# Minibinder substitutions against fungal RPABC3

The target is fungal RPABC3, a subunit of DNA-directed RNA polymerases I, II and III.

Target sequence: MSSSQTSAFLFQDMFTTTDVDRDGKKFDRVSRLTARSSNYDMDLTLDVNIDLLPITPQTTFTLALTSSLLPEGEKETAGGWRAGIEGGIADEWEYVMYGKVYKFDQDTQERVTAYASFGGLLMALSGSYRHVSNVTVGENVYLLLRR

Starting binder sequence: MLYEIYVYLYDKKTGSYIELGSYESELDEDDINTLFNDPDFEVEEYDDYFIAKSPLDENDIIVYIYYPV

Computed backbone of the complex, before any changes:
Amino acid sequence: MSSSQTSAFLFQDMFTTTDVDRDGKKFDRVSRLTARSSNYDMDLTLDVNIDLLPITPQTTFTLALTSSLLPEGEKETAGGWRAGIEGGIADEWEYVMYGKVYKFDQDTQERVTAYASFGGLLMALSGSYRHVSNVTVGENVYLLLRR
Amino acid sequence: MLYEIYVYLYDKKTGSYIELGSYESELDEDDINTLFNDPDFEVEEYDDYFIAKSPLDENDIIVYIYYPV
Repeated sequence: MSSSQTSAFLFQDMFTTTDVDRDGKKFDRVSRLTARSSNYDMDLTLDVNIDLLPITPQTTFTLALTSSLLPEGEKETAGGWRAGIEGGIADEWEYVMYGKVYKFDQDTQERVTAYASFGGLLMALSGSYRHVSNVTVGENVYLLLRR
Repeated sequence: MLYEIYVYLYDKKTGSYIELGSYESELDEDDINTLFNDPDFEVEEYDDYFIAKSPLDENDIIVYIYYPV
């Protein structure tokens, strides 16, 4: 019987950006986007550094959360990547933030919201518990984003 | 003008703050006026900085402290 998780990700889904900087104003380095998942009926609010990730409404992107940028078990990646950490998952992503899950709320019987902070840039990820059940308050987390 | 912004989670039940981080952002007068007029924020202005509070739920508040650099 399979004993270990085959995925390094605590969460992964595809989102379509619904709005960026609600007032239509561009703040210099930080934008707040909203997005909706087409797969799992998830809602996302996320602060990003717009200089590093120029994202516009209707842009589709993949978002993942993981506890480590290394492949699971460090020896799991038998592929031709470099030894050490920089050859791990992060090389395949356009935007990476490191932070901590600070709150997890049950909004209704059917919806929860996980909250994380990445150096003060905030995430709120809402949806069915089963899609975020691996997200734990107090744990450090990497956010990975690519288009 | 460039601001350094400190972000906290404030628990009203215990009076405790948890530091969530800090970052820099450029805000002009229009950005600040938008924040002061946003009904989602309660803003308190001081001589050298200002504070914006955004309720998260009944007990928790996100507190932003804006210091000009």

All structures and binding outcomes here are model predictions, and none is an experimental measurement.

## The strand edge and its flanks

Round 1 introduces L9Y and G21N, and the predicted effect is strongly negative. In the parent sequence, binder Leu9 rests on target Tyr102, while Gly21 grazes target Gly119 and Gly120. The variant has no reliable pose, so crowding by the larger side chains is only an inference.

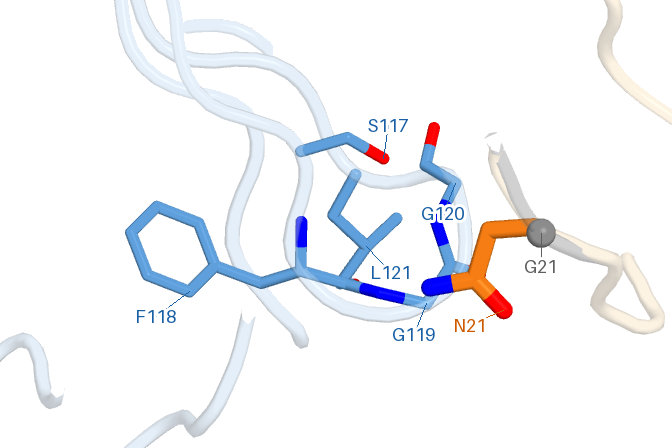
G21N overlaid on the parent pose near target Gly119 and Gly120, with the old side chain gray, the new one orange and target residues blue. Each close-up shows one of several predicted models, with close polar atoms joined by dashes; the text follows the consensus of the predictions, so the two can differ.

In round 2, D60T with I62L is heavily disfavored by the calculation. Binder Asp60 forms a salt bridge with target Lys103, and Ile62 lies against target Leu122. Threonine removes the charge and leucine moves the branch point, but without a dependable pose neither can be singled out.

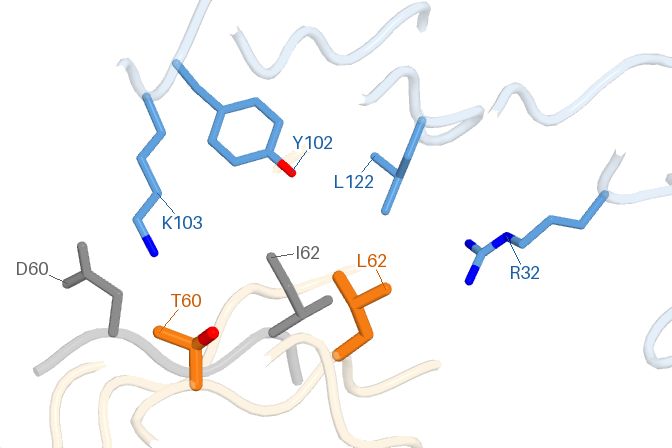
D60T and I62L with target Arg32, Tyr102, Lys103 and Leu122.

Round 3, L20F with E24D, is predicted to destabilize the complex greatly. Binder Leu20 touches target Tyr102 and Ser117, and its backbone hydrogen-bonds to Ser117 and Gly120, whereas Glu24 has no lasting contact. The variant's placement is uncertain; a rigid ring may fit poorly beside these bonds.

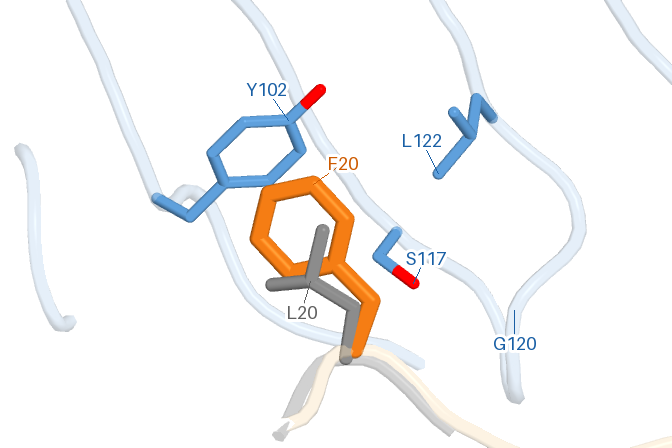
L20F overlaid on the parent pose near target Tyr102, Ser117 and Gly120.

With E26Y and L56A in round 4, the binder is much less likely to bind, by the model. Binder Tyr26 leans on target Asp28 as the glutamate does, but Ala56 loses leucine's hold on target Lys103 and Tyr115. That lost nonpolar contact is a plausible cause.

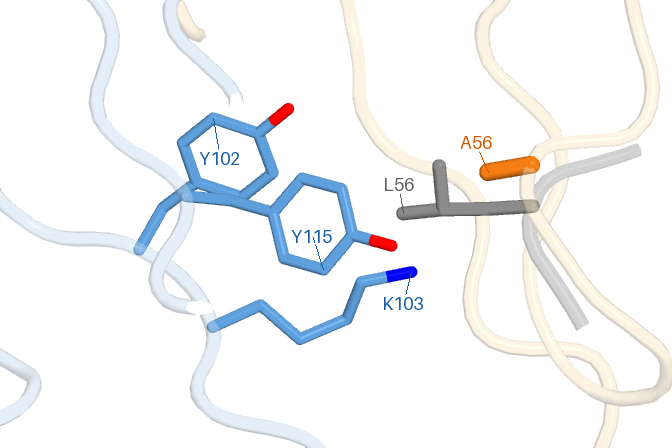
L56A with target Tyr102, Lys103 and Tyr115.

Round 5 pairs L9Q with D31L and is predicted to be highly deleterious. Glutamine puts a polar group where binder Leu9 meets target Tyr102, while leucine replaces an aspartate that only brushes target Lys25. No credible pose emerges to distinguish their effects.

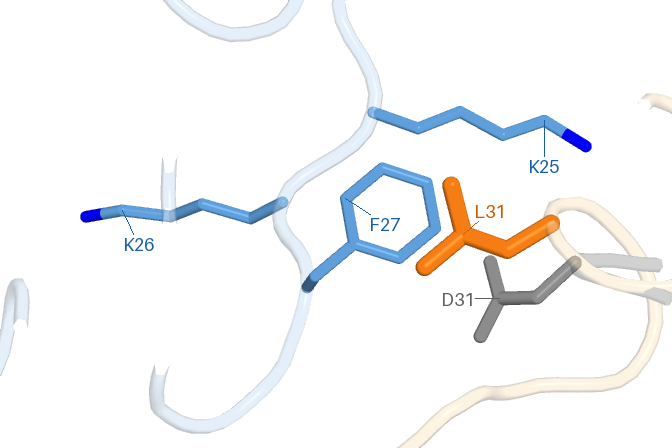
D31L overlaid on the parent pose near target Lys25, Lys26 and Phe27.

For E26N and L56Y in round 6, the predicted effect is sharply negative. The model cannot place this variant with confidence. Both substitutions alter existing packing, against target Asp28 and against Lys103 and Tyr115 respectively, and tyrosine may match the latter surface less well than leucine.

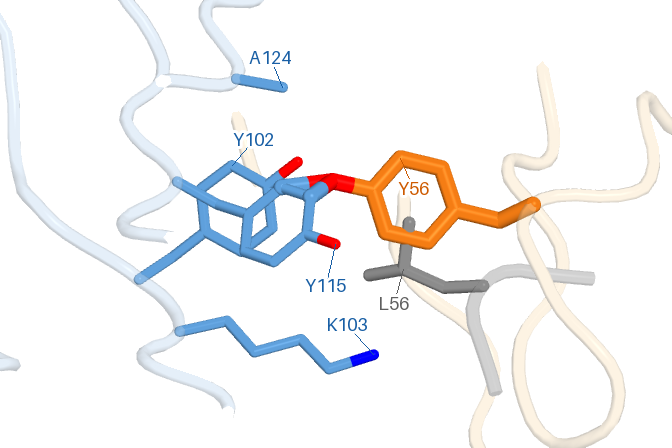
L56Y with target Tyr102, Lys103 and Tyr115.

## The Lys26–Phe27 loop and neighboring strands

Round 7 introduces D31Q and Y66F, which are predicted to stabilize the complex and enter the parent sequence. Binder Gln31 reaches target Lys26 and hydrogen-bonds to the Phe27 backbone. Phe66 meets target Phe27, where the tyrosine has no stable contact, perhaps because a ring without a hydroxyl is easier to bury. Binder Glu26 also gains a backbone hydrogen bond with target Asp28, while Thr34 and Leu35 settle against target Gly24 and Lys26.

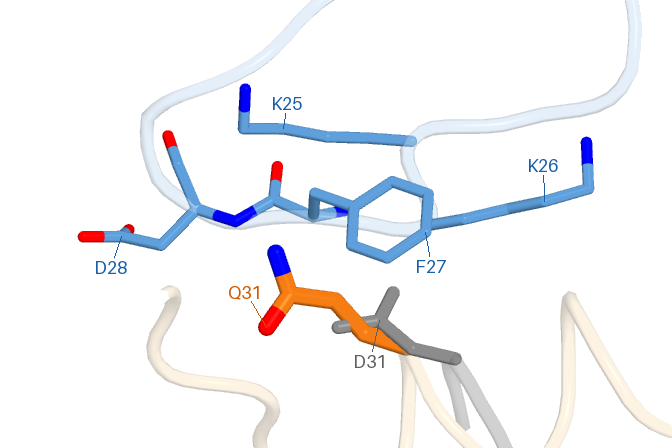
D31Q with target Lys25, Lys26, Phe27 and Asp28.

The calculation strongly disfavors round 8, G21T with S25N, and gives it no trustworthy pose. Binder Ser25 sits against target Phe27 and hydrogen-bonds to the Asp28 backbone, where asparagine may be too large. Threonine likewise adds bulk at binder position 21, beside target Gly119 and Gly120.

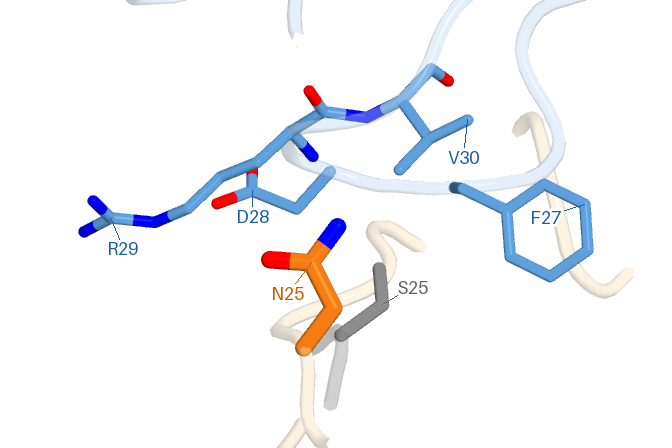
S25N overlaid on the parent pose near target Phe27, Asp28 and Arg29.

In round 9, I5Y with Y23N is predicted to be deleterious. Binder Tyr5 loses isoleucine's contact with target Phe27. Asn23 only skims target Gly119 and Leu121, whereas the tyrosine covers Val30, Gly120 and Leu121. Binder Tyr64 gains contact with Phe27, but Val7 and Ser25 lose packing and Glu26 loses its backbone pairing, suggesting a loosened interface.

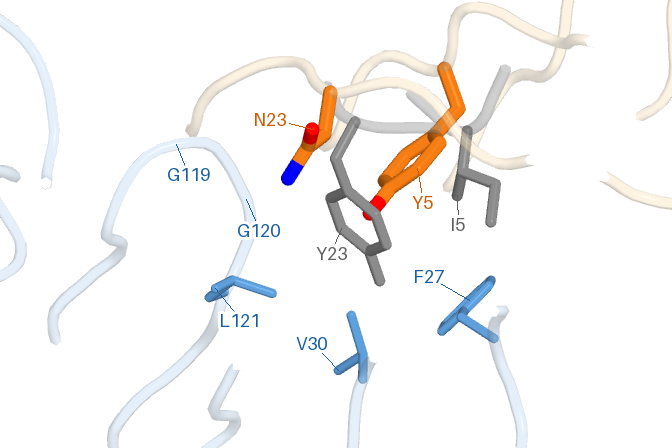
I5Y and Y23N with target Phe27, Val30, Gly120 and Leu121.

V7H and D60W, in round 10, leave the binder far less likely to bind, by the model. Histidine is larger and more polar than binder Val7, which fits against target Gly120 and Leu122. Tryptophan cannot reproduce the salt bridge to target Lys103. Either could matter, as the pose is unresolved.

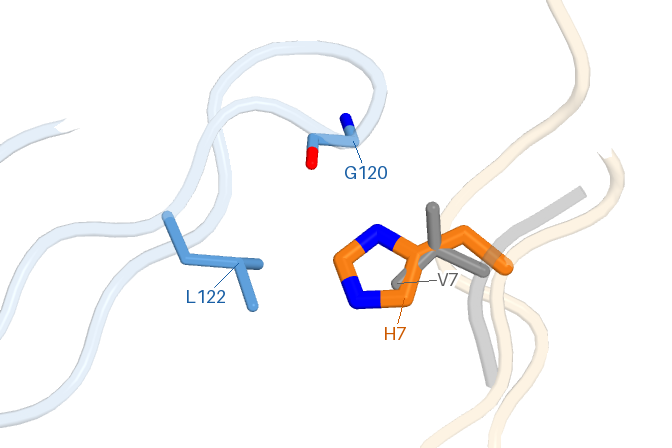
V7H overlaid on the parent pose near target Gly120 and Leu122.

Round 11 combines Q31D and T34I, with a negative predicted effect. Binder Asp31 gives up the hydrogen bond to target Phe27, and Ile34 lacks threonine's close fit against target Gly24 and Lys26. Binder Leu35 also leaves Lys26. Weaker loop contact seems to outweigh relief from the like-charge pairing of binder Asp38 and target Asp23.

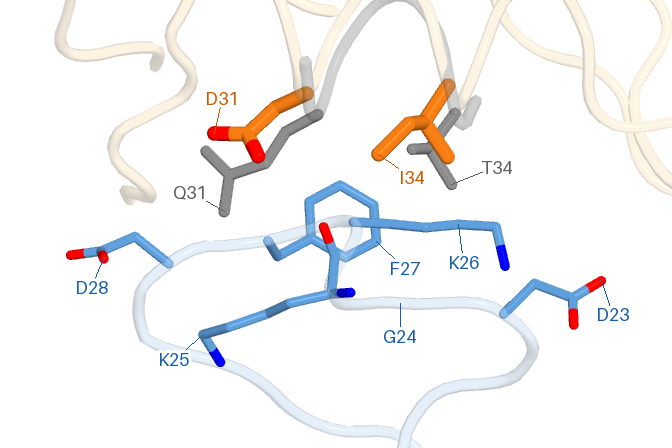
Q31D and T34I with target Gly24, Lys25, Lys26 and Phe27.

## The surface around Phe27, Val30 and Leu122

Round 12, Y23F with S54M, is favored by the calculation and becomes the parent sequence. Binder Phe23 keeps the contacts with target Val30, Gly120 and Leu121 and adds Phe27, consistent with a nonpolar site that needs no hydroxyl. Met54 lightly touches target Arg32 and Leu122, where serine has no persistent contact, and may contribute too.

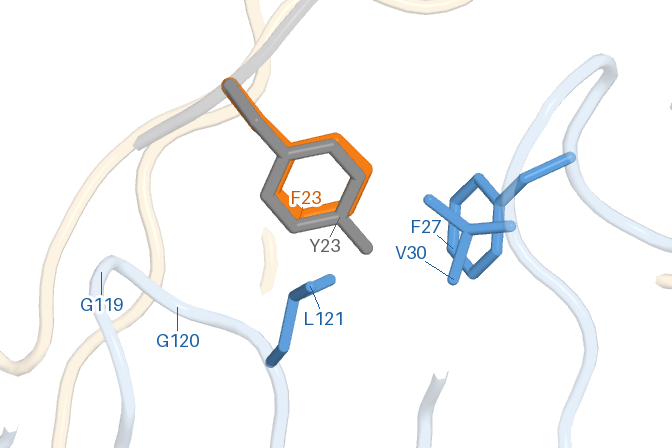
Y23F with target Phe27, Val30, Gly120 and Leu121.

L56Q and Y64A in round 13 are predicted to destabilize the complex severely. Glutamine makes the binder residue facing target Lys103 and Tyr115 polar, and alanine removes the group that hydrogen-bonds to target Arg32. No convincing pose remains to apportion the loss.

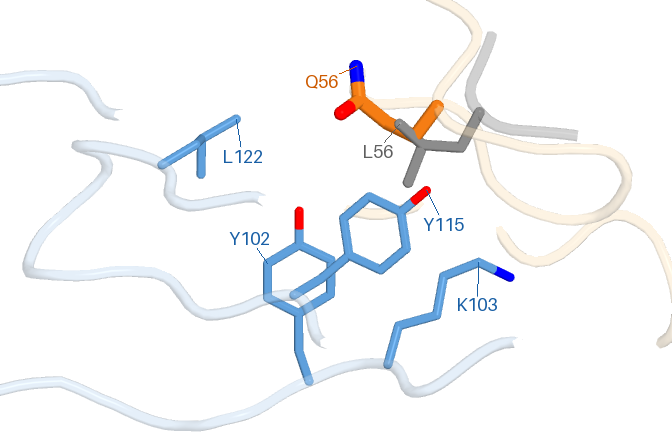
L56Q overlaid on the parent pose near target Lys103 and Tyr115.

Round 14 brings S25A and Q31G, which are predicted to be beneficial and are carried forward. Binder Ala25 stays against target Phe27 but loses the hydrogen bond to the Asp28 backbone. Gly31 loses the bond to Phe27 and only grazes target Lys25 and Lys26. Meanwhile, binder Leu27 gains contact with Phe27, Thr34 reaches Lys25, and Glu26 nears the like charge of Asp28. Smaller residues may let their neighbors approach, though the contacts do not fully explain the gain.

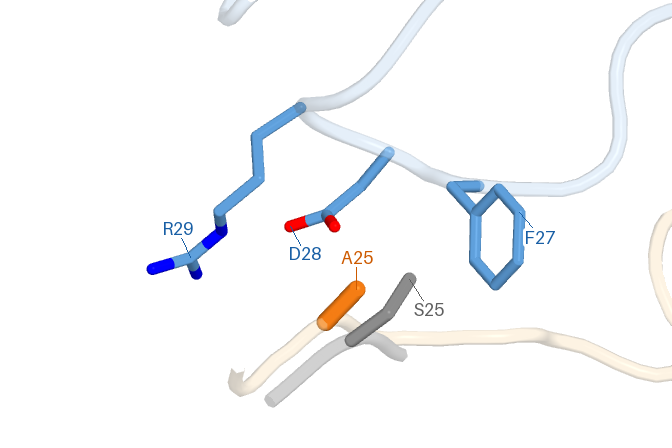
S25A with target Phe27, Asp28 and Arg29.

In round 15, the predicted effect of F23H with A25V is strongly negative. Binder His23 hydrogen-bonds to the backbone of target Gly119 and retains Gly120 and Leu121, but loses Phe27 and Val30. Val25 still touches Phe27, yet binder Glu26 loses a hydrogen bond to Asp28, and Thr34 leaves target Gly24 and Lys25. The new bond apparently cannot offset these losses.

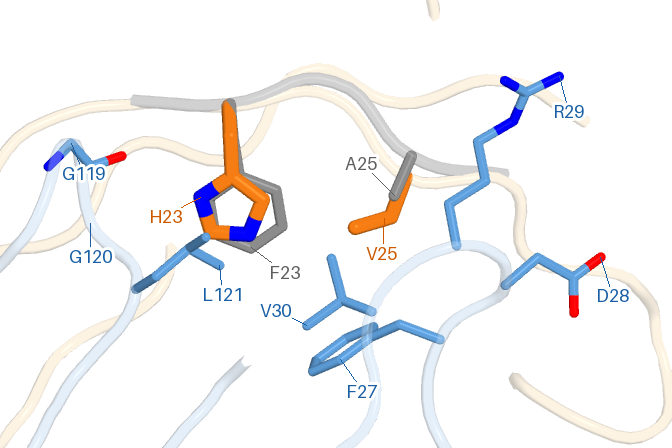
F23H and A25V with target Phe27, Val30, Gly119 and Leu121.

Round 16 couples F23H with A25E and is also heavily disfavored by the calculation, this time without a reliable pose. Glutamate would add bulk and negative charge near target Phe27 and Asp28. Histidine is shared with the previous round but never tested alone, so its role remains an inference.

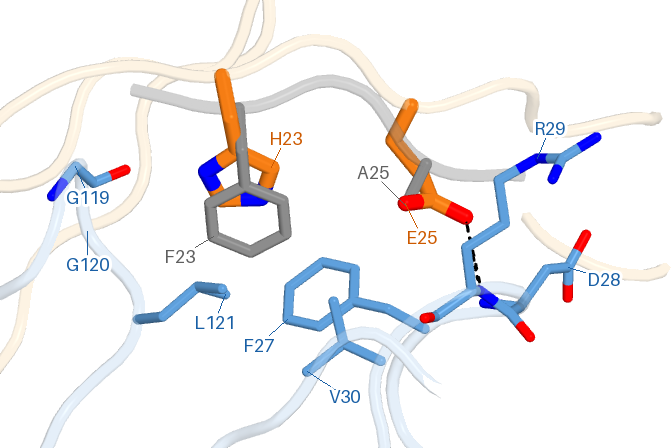
F23H and A25E with target Phe27, Asp28, Val30 and Leu121.

With E26D and G31N in round 17, the binder is less likely to bind, by the model. Binder Asp26 keeps the backbone pairing and like-charge proximity with target Asp28 but loses another hydrogen bond to it. Asn31 gains a bond to the target Lys25 backbone and contact with Lys26. As in round 14, more contact at position 31 does not ensure a better prediction.

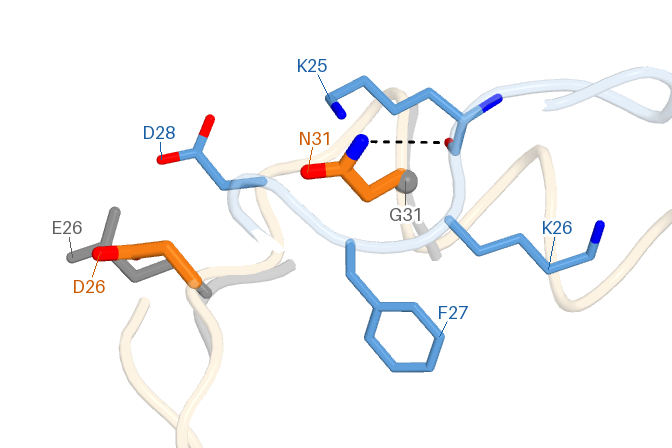
E26D and G31N with target Lys25, Lys26, Phe27 and Asp28.

## The whole interface

The best design comes from round 14 and differs from the start by Y23F, S25A, D31G, S54M and Y66F. It is far more likely to bind, by the model, and its interface is predicted with confidence.

Final binder sequence: MLYEIYVYLYDKKTGSYIELGSFEAELDEDGINTLFNDPDFEVEEYDDYFIAKMPLDENDIIVYIFYPV

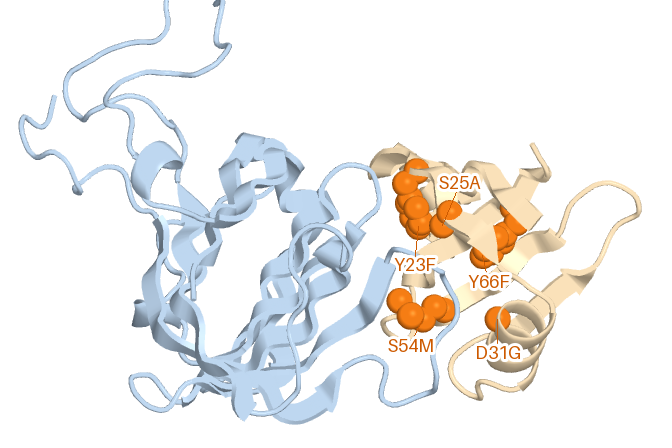
The final complex, with the target pale blue, the binder pale orange and side chains that differ from the start as orange spheres.

Since substitutions come in pairs, preferences at single positions are inferred. The predictions favor a binder strand that hydrogen-bonds through the backbone of Leu20, Ser22 and Glu26 to target Gly120, Gly119 and Asp28. They also favor nonpolar cover for target Phe27, supplied by binder Ile5, Phe23, Ala25, Leu27 and Phe66, with Phe23 extending to Val30 and Leu121.

Aliphatic binder residues at 7, 9, 20, 56 and 62 suit the surface formed by target Tyr102, Lys103, Tyr115 and Leu122. Binder Asp57 and Asp60 pair with Lys103, and Tyr64 hydrogen-bonds to target Arg32. Binder Thr34, Leu35, Asp38 and Phe41 surround target Lys26, with Asp38 forming a salt bridge.

The predictions favor keeping binder positions 21 and 25 small, and glycine at 31 in combination with Ala25. They argue against asparagine or histidine at 23, replacing Leu56 or Glu26 with the residues tried, removing the charge at 60, and trading nonpolar packing for an isolated hydrogen bond.